Q: The target is a bacterial type II toxin-antitoxin system mRNA interferase toxin of the RelE/StbE family, with this sequence: MTVRYSRRFRKQFQKLPVKTQLQFERRFNLFLADPRHPMLNIHALSGKYDQSLSMSVSGDVRAIFERQKDRAEILLLAIGTHSQLY

The starting binder is this nanobody: QVQLVESVGGLVQPGDSLRLSCAASGPTSYLGSMAWFRQVPGKEREFVSHISFLGRTYYADSVEGRFTISRDSAKRTVYLQMNTLAPEDTAAYYCAASNLFPENRGNPEEYDSWGQGTLVTVSS

The two are predicted to dock like this:
């Protein structure tokens, strides 16, 4: 399993409150262990983020990522509130 | 599998600075969370510093304000800048890596890969 992140994701992540950063880390660990866990609210996106998945972090904060075709790689694309992402 | 190689340590005087580096090598472009631990003979490994793969940093109370961890992802290298060194900082320093976000960053068992260690001696 390879996990990478975009420059945009890194910049957005660094601007989040520390509590939200910690919550992302916990939710991402949960996703790696159980991708169908209900708390994650995983769903596919269309439009701007076509081919991407959304994962709940806390409140209205979500993380957007791609899962490569062979599932060997995850690319973290963006993180933020609904208004920041869309 | 990530292989970790620390830079050569050294013998320094109290108040001096020293910078350690840890280069990661292996078949993957992914580098997880990285940490520094240290060990004095006869004692358990002590947590020094941690940097998450997304850049958040953490420090043991004994080094906070004096040591700085940083990362250069392009070079696959993590650094430990050690300022205002004291004899109490004398130890073997180990670089460690985890492929996830450790729940307990101070627990050596949460790290999957370790360097061979490098000796830092602060004389009096």
């Amino acid at each position: 399993m390879t996990v990478r992140y975009s420059r945009r994701f890194r910049k957005q992540f660094q601007k989040l409150p520390v509590k939200t950063q910690l919550q992302f880390e916990r939710r991402f660990n949960l996703f790696l262990a159980d991708p169908r866990h209900p708390m994650l609210n995983i769903h596919a996106l269309s439009g701007k983020y076509d081919q991407s998945l959304s994962m709940s972090v806390s409140g209205d904060v979500r993380a957007i990522f791609e899962r490569q075709k062979d599932r060997a790689e995850i690319l973290l694309l963006a993180i933020g509130t609904h208004s920041q992402l869309y | 599998q990530v292989q970790l190689v620390e830079s050569v340590g050294g013998l320094v005087q109290p108040g001096d600075s020293l910078r350690l580096s840890c280069a990661a090598s292996g078949p993957t472009s992914y580098l997880g969370s990285m940490a520094w631990f240290r060990q004095v003979p006869g004692k358990e490994r002590e947590f020094v510093s941690h940097i998450s793969f997304l850049g958040r940093t953490y420090y043991a109370d004994s080094v906070e304000g004096r040591f700085t961890i940083s990362r250069d992802s392009a070079k696959r290298t993590v650094y430990l800048q050690m300022n205002t060194l004291a004899p109490e900082d004398t130890a073997a320093y180990y670089c460690a890596a985890s492929n996830l976000f450790p729940e307990n960053r101070g627990n050596p068992e949460e790290y999957d890969s370790w360097g061979q260690g490098t000796l830092v001696t602060v004389s009096s």

A: All structures and outcomes here come from a structural model, so they are plausible predictions that no measurement has verified.

Q: Numbering each chain sequentially, the first substitution is F53W in the binder's CDR2. Phe53 rests against the target's Val3, Tyr5 and Leu76, with a backbone hydrogen bond to Tyr5. What happens?

A: Predicted affinity decreases, and the starting design remains the running best. The variant has no reliable placement on the target, so its contacts are unknown. Tryptophan's double ring may be too bulky against these strands.

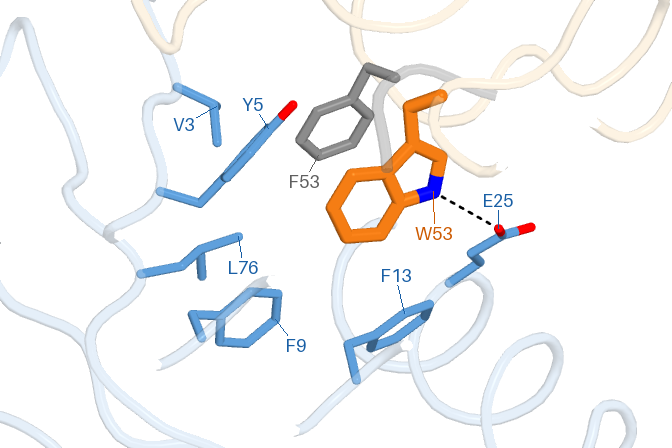
F53W, with the old side chain gray, the new one orange, and target residues including Val3, Tyr5 and Leu76 blue. The close-ups each come from a single predicted structure, whose polar contacts are dashed; the description keeps to bonds found in a majority of the models.

Q: What about R56L? Arg56, also in CDR2, hydrogen-bonds to the target's Gln21 and lies against Leu22.

A: It lowers predicted affinity and leaves the binding position uncertain. Leucine's side chain cannot form that hydrogen bond, which may matter in the starting design.

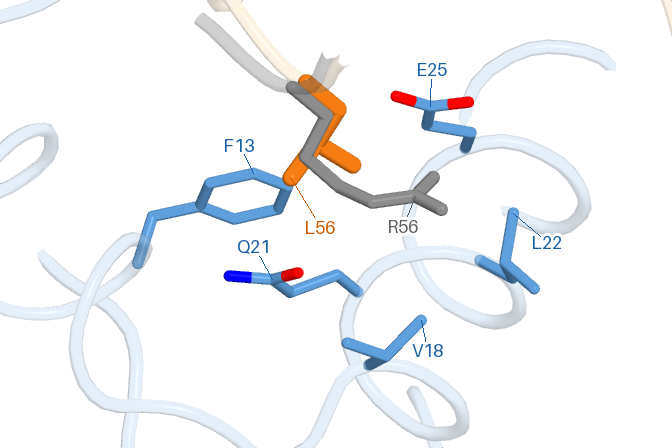
R56L beside the target's Gln21, Leu22 and Glu25.

Q: In CDR3, Phe101 contacts the target's helical residues Phe24, Glu25, Phe28 and Asn29, with a backbone hydrogen bond to Asn29. How does F101L fare?

A: Predicted affinity decreases, and no dependable complex emerges. Leucine is still hydrophobic, but probably covers less of the helix than a flat ring does.

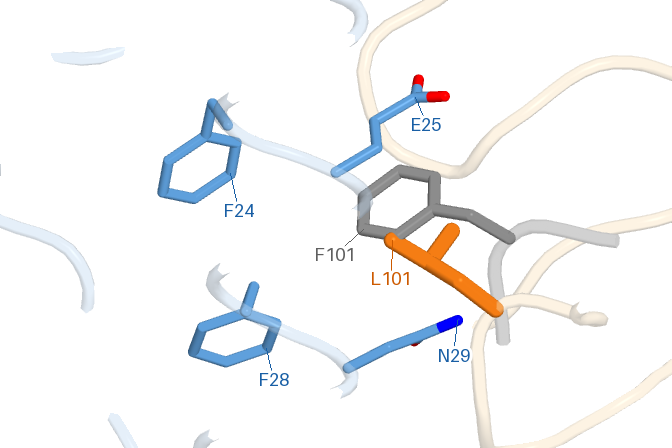
F101L with the target's Phe24, Glu25, Phe28 and Asn29.

Q: And F101S, replacing the same ring on that helix?

A: Here too predicted affinity decreases, with no trustworthy contacts to inspect. Small, polar serine would presumably leave the target's Phe24 and Phe28 without a hydrophobic partner here.

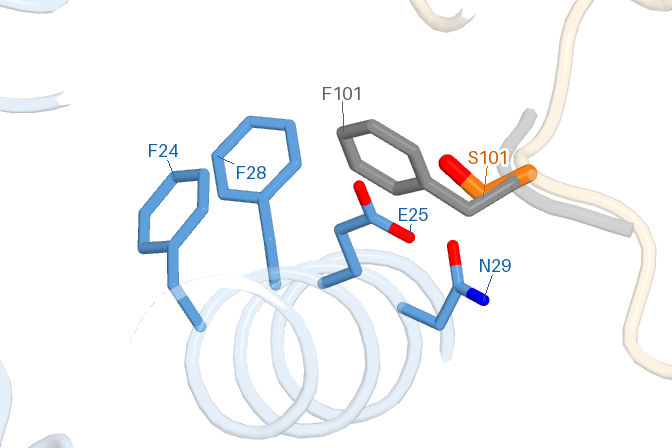
F101S laid onto the earlier design's pose, near the target's Phe24, Glu25, Phe28 and Asn29.

Q: The next round combines Y30H, L54F and L100N. The binder's Tyr30 grazes the target's Thr2 and Val3, its Leu54 sits among the target's Tyr5, Phe9, Phe13 and Phe24, and its Leu100 meets the target's Leu32. What follows?

A: Together they decrease predicted affinity, and the binder's placement is unclear. Added polarity at positions 30 and 100 could weaken hydrophobic contact, but no single substitution can be blamed.

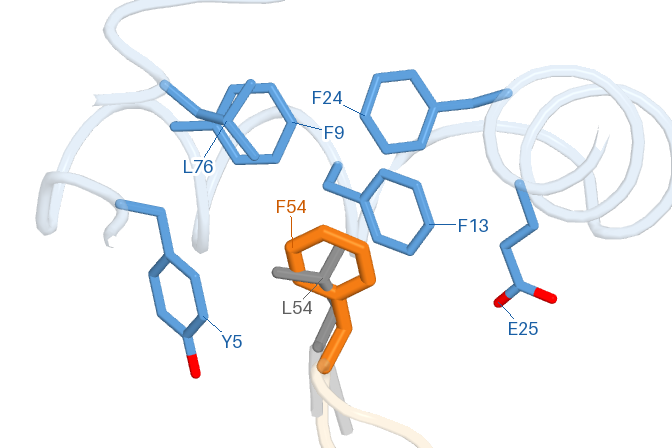
L54F among the target's Tyr5, Phe9, Phe13 and Phe24.

Q: What of L54P, F101L and R105K together? The binder's Leu54 faces that aromatic cluster, Phe101 lies on the helix, and Arg105 in CDR3 only brushes the target's Leu22.

A: Predicted affinity decreases, without a settled binding mode. F101L is already unfavorable alone, and proline may distort CDR2, though this round cannot separate the effects.

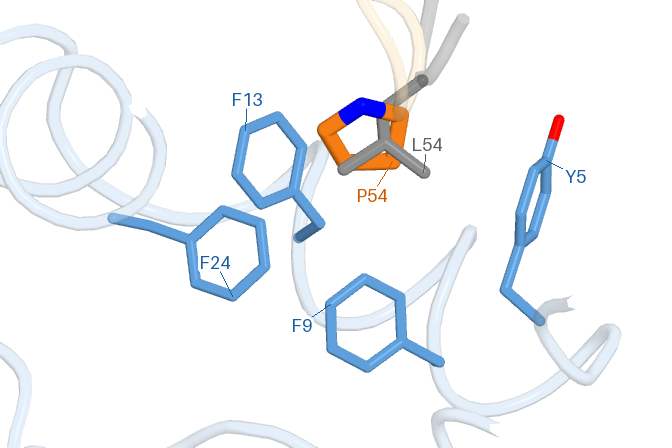
L54P with the target's Tyr5, Phe9, Phe13 and Phe24.

Q: Y30P replaces the CDR1 tyrosine that skims the target's Thr2 and Val3. Does it matter?

A: It decreases predicted affinity, and the new contacts cannot be assigned. Such light original contact hardly explains the loss; proline may restrict the loop's shape.

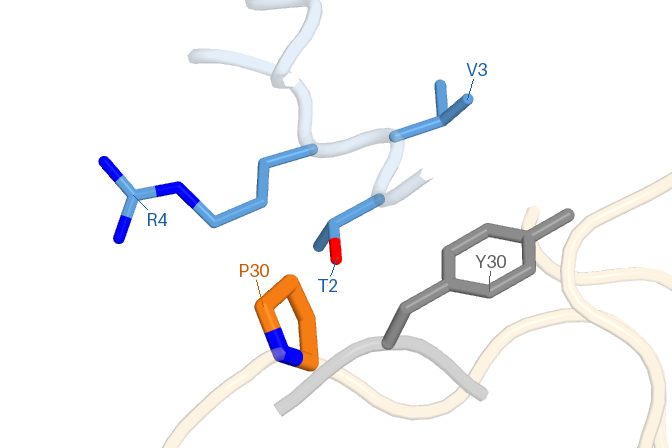
Y30P near the target's Thr2, Val3 and Arg4.

Q: How about R56H, at the arginine that reaches the target's Gln21 and Leu22?

A: The result is lower predicted affinity and an uncertain pose. Histidine is shorter and mostly uncharged, so it may not reproduce arginine's contacts in this design.

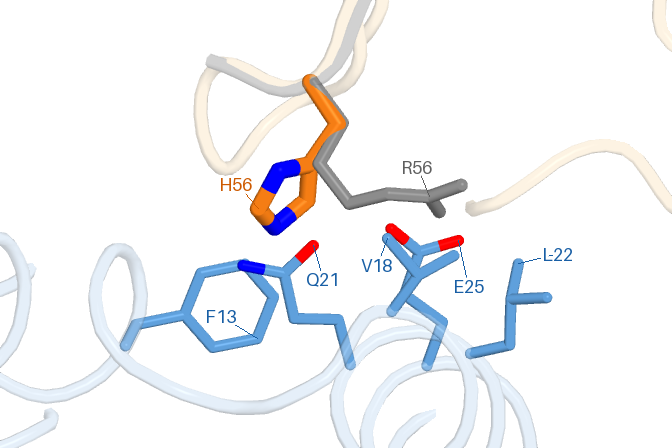
R56H laid onto the earlier design's pose, beside the target's Gln21, Leu22 and Glu25.

Q: L100Y puts a ring where CDR3's Leu100 touches the target's Leu32. What is the effect?

A: Predicted affinity is about unchanged, and the running best keeps leucine. Tyr100 contacts the target's Asn29 instead of Leu32, apparently an even trade.

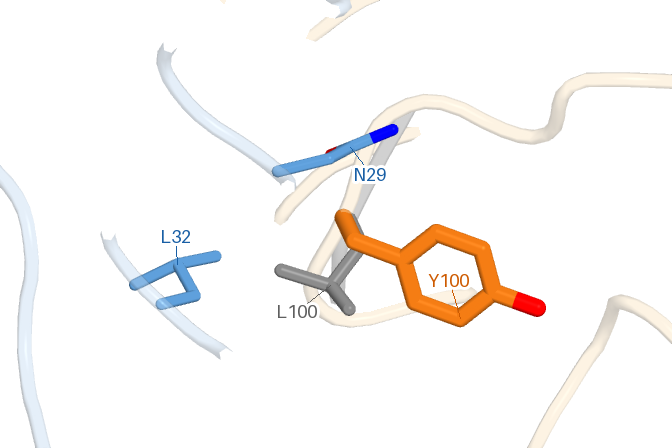
L100Y with the target's Asn29 and Leu32.

Q: And L100P, at that same leucine next to the target's Leu32?

A: Predicted affinity decreases, and the model cannot place the binder with confidence. Since tyrosine is tolerated, the likely problem is proline's constraint on the CDR3 backbone.

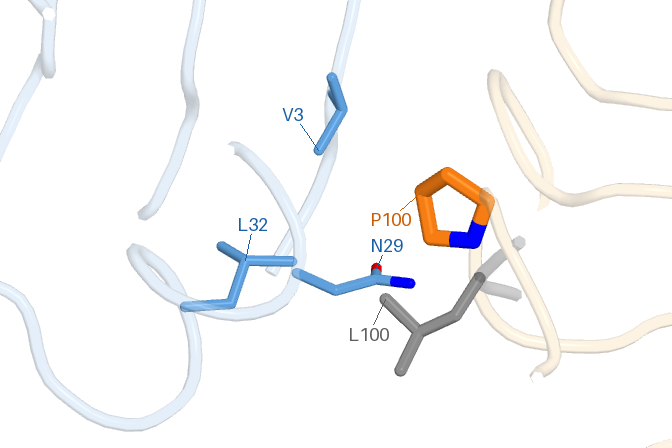
L100P near the target's Val3, Asn29 and Leu32.

Q: Next come L54M, R56W and F101H together. The old residues contact, respectively, the target's aromatic cluster, its Gln21 and Leu22, and its helix around Phe28. How does that go?

A: The combination decreases predicted affinity and yields no reliable interface, so the starting design is still the running best. Three contact sites change at once, leaving each one's share unknown.

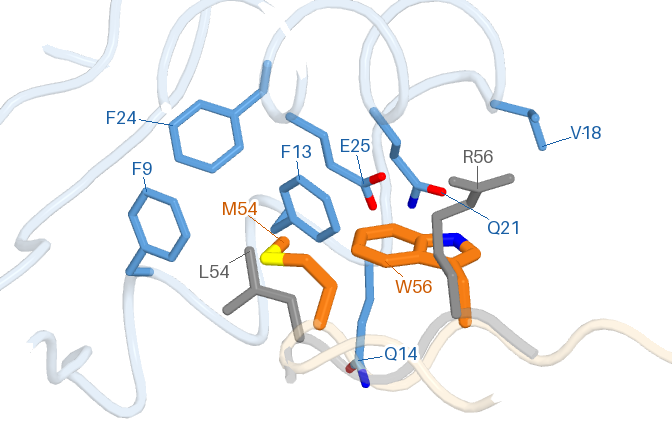
L54M and R56W laid onto the earlier design's pose, with the target's Phe9, Phe13, Gln21 and Phe24.

Q: What about T28N, Y30F and L54F? In CDR1, Thr28 lightly touches the target's Thr2, and Tyr30 its Thr2 and Val3. The binder's Leu54 contacts the target's Tyr5, Phe9, Phe13 and Phe24.

A: Predicted affinity increases, and all three enter the running best. The pose shifts. Phe30 lies against the target's Val3, Phe28 and Leu32 and makes a backbone-to-backbone hydrogen bond with Met1. Phe54 keeps the aromatic cluster and adds the target's Leu76, while Asn28 only grazes Met1 and Thr2. Elsewhere, the binder's Leu100 gains contact with Asn29, and its Phe53 loses the backbone bond to Tyr5.

Fuller hydrophobic coverage is a plausible reason, but no substitution is isolated. L54F also appears in an earlier losing combination, so the accompanying changes matter.

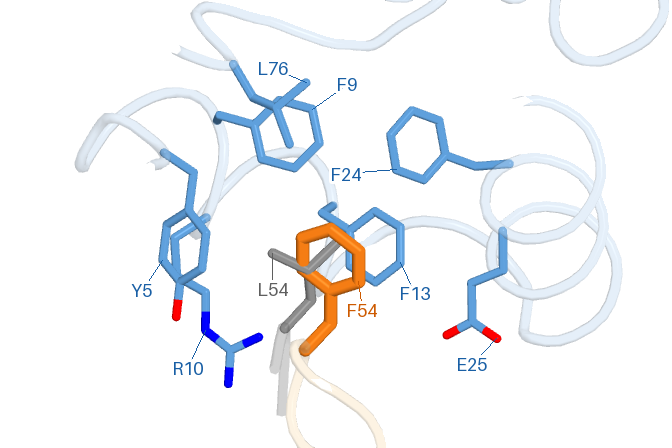
L54F amid the target's Tyr5, Phe9, Phe13, Phe24 and Leu76.

Q: In this running best, Phe101 contacts the target's Glu25, Phe28 and Asn29, keeping its backbone bond to Asn29. What does F101Y do?

A: Predicted affinity decreases sharply, and the complex is no longer well defined. Tyrosine adds only a hydroxyl, which may lack room or a bonding partner. With the leucine and serine results, this suggests a site closely matched to phenylalanine.

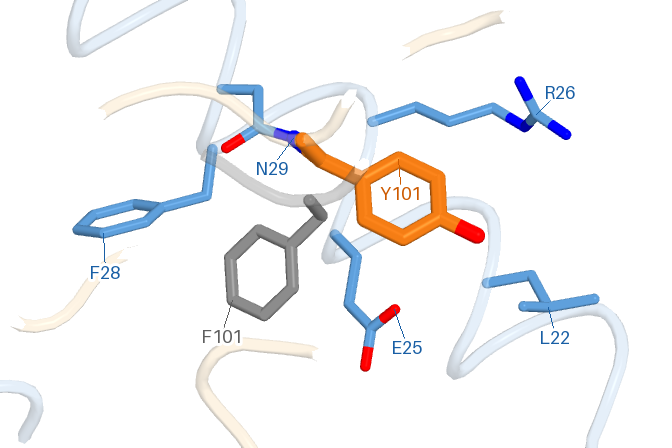
F101Y beside the target's Glu25, Phe28 and Asn29.

Q: And F54Y, where the binder's ring meets the target's Tyr5, Phe9, Phe13, Phe24 and Leu76?

A: There is a large decrease in predicted affinity, with no dependable pose. Burying a hydroxyl among mostly nonpolar side chains probably strips it of water without compensation.

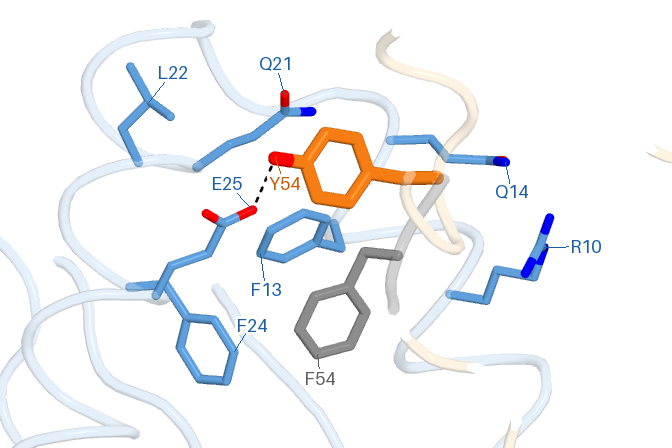
F54Y with the target's Phe13, Gln21, Phe24 and Glu25.

Q: L31I changes a CDR1 leucine that has no consistent contact with the target. What is the outcome?

A: Predicted affinity increases greatly, and Ile31 joins the running best. It makes no consistent target contact either, but other binder residues do: Ser52 gains a hydrogen bond to the target's Glu25, Phe54 reaches its Phe28, and Arg56 reaches its Phe13. The backbone bond between Phe30 and the target's Met1 disappears. The effect seems indirect, perhaps because isoleucine branches closer to the backbone and adjusts how the loops sit.

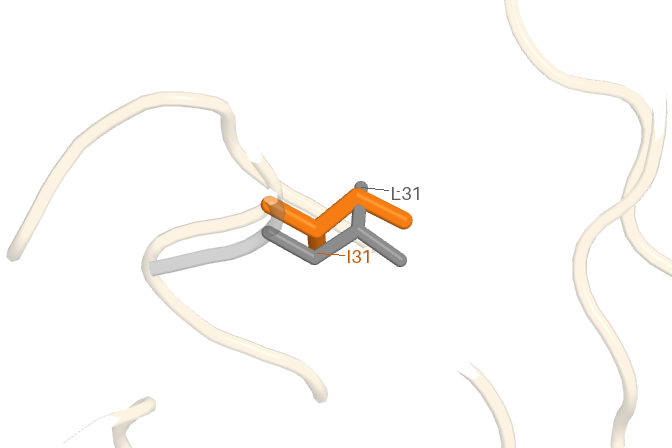
L31I, with no target residue close enough to be drawn.

Q: The binder's Phe30 now rests on the target's Val3, Phe28 and Leu32. What if F30Y restores the original tyrosine?

A: Predicted affinity decreases steeply. Tyr30 keeps those partners and adds the target's Met1, so the contacts alone do not explain it. The hydroxyl may be costly on this nonpolar patch. This reversal does isolate a preference for phenylalanine in the present design.

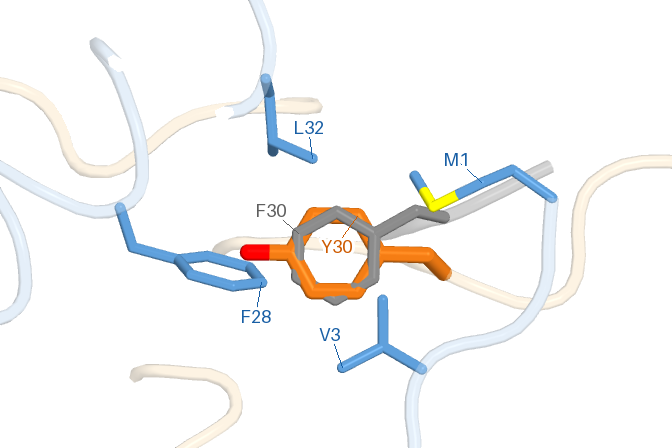
F30Y against the target's Met1, Val3, Phe28 and Leu32.

Q: How does F30W fare on that same patch?

A: It decreases predicted affinity, though less than tyrosine does. Trp30 also touches the target's Met1, Val3, Phe28 and Leu32, while the binder's Arg56 loses contact with Phe13. The larger ring may nudge the binder out of its close fit.

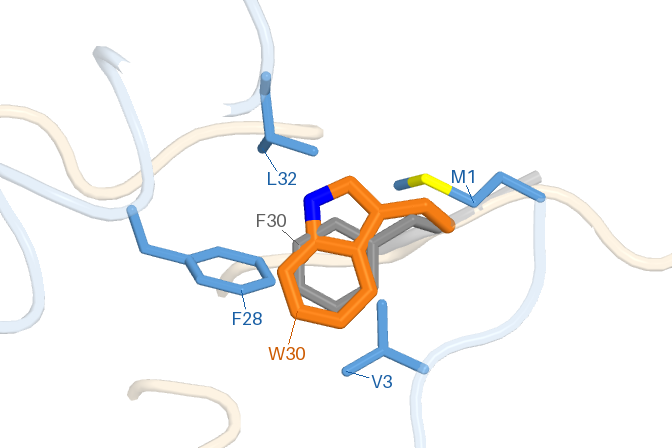
F30W against the target's Met1, Val3, Phe28 and Leu32.

Q: F53Q replaces the CDR2 ring lying on the target's Val3 and Tyr5. What happens?

A: A large decrease in predicted affinity follows. Gln53 makes a backbone hydrogen bond to Tyr5 but loses the ring's packing. The binder's Phe54 and Arg56 also lose the target's Phe28 and Phe13, respectively, while its Asn28 gains hydrogen bonds to Met1's backbone and to Thr2. The added polar bonds apparently cannot replace the hydrophobic contact.

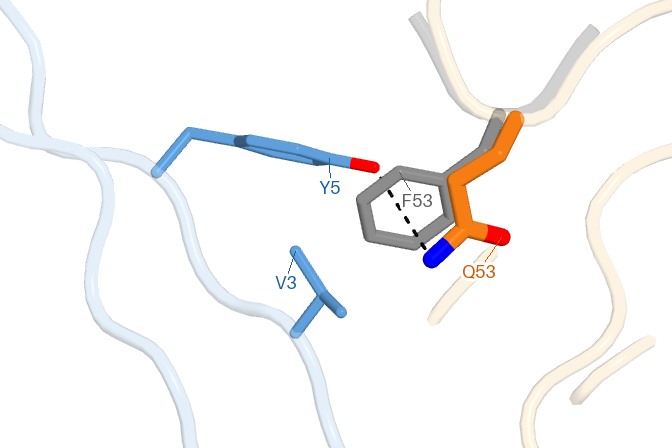
F53Q beside the target's Val3 and Tyr5.

Q: What does R56L do in the current running best, where Arg56 contacts the target's Phe13, Gln21, Leu22 and Glu25 and hydrogen-bonds to Gln21?

A: Predicted affinity increases, and the substitution is kept. Leu56 lies along Gln21, Leu22 and Glu25, without the hydrogen bond or the Phe13 contact. The same substitution is unfavorable in the starting design, so context matters. Perhaps the shifted, better anchored binder no longer needs the bond, and a compact side chain fits the helix at less cost than flexible arginine.

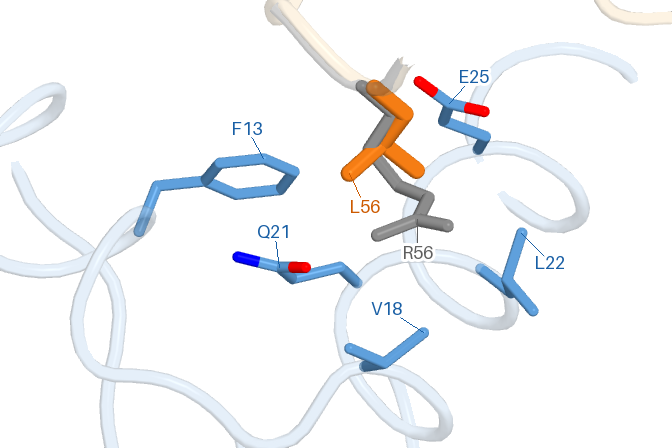
R56L alongside the target's Phe13, Gln21, Leu22 and Glu25.

Q: Which design is best overall?

A: The one carrying T28N, Y30F, L31I, L54F and R56L. Its predicted affinity is far higher than the starting design's, and its interface is confidently modelled. Its sequence is: QVQLVESVGGLVQPGDSLRLSCAASGPNSFIGSMAWFRQVPGKEREFVSHISFFGLTYYADSVEGRFTISRDSAKRTVYLQMNTLAPEDTAAYYCAASNLFPENRGNPEEYDSWGQGTLVTVSS

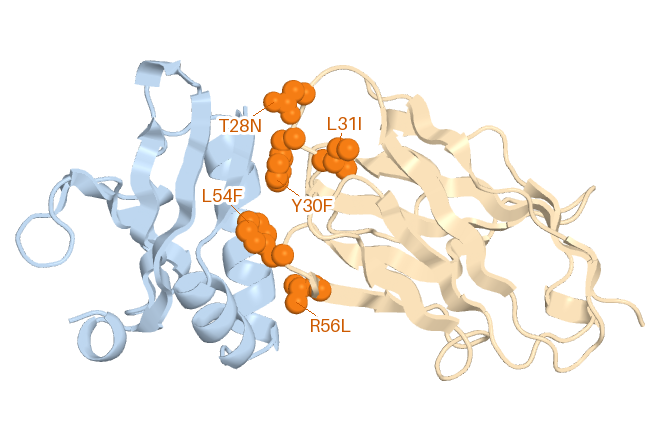
The whole final complex, with the target pale blue, the binder pale orange, and side chains that differ from the start as orange spheres.

Q: So what does this target want from a binder?

A: The predictions favor plain phenylalanine rings across its hydrophobic face. The binder's Phe30 covers the target's Val3, Phe28 and Leu32, and its Phe53 covers Val3 and Tyr5. Its Phe54 sits among the target's Tyr5, Phe9, Phe13, Phe24, Phe28 and Leu76, while its Phe101 lies on Glu25, Phe28 and Asn29, with a backbone bond to Asn29.

Around those rings, the predictions favor isoleucine at binder position 31, probably for loop support, and leucine at 56 once the other substitutions are present. Leu100 meets the target's Asn29 and Leu32, and tyrosine is tolerated there in the starting design. Polar contacts complete the modelled interface, though none is tested on its own: the binder's Ser52 and framework Lys75 hydrogen-bond to the target's Glu25 and Tyr5, respectively, and its Glu103 forms a salt bridge with Arg26.

The predictions disfavor tyrosine at binder positions 30, 54 and 101, tryptophan at 30 and 53, smaller or polar replacements at 53 and 101, and proline at 30 and 100. They also favor looking just beyond the contact surface, and revisiting a rejected substitution after the pose changes.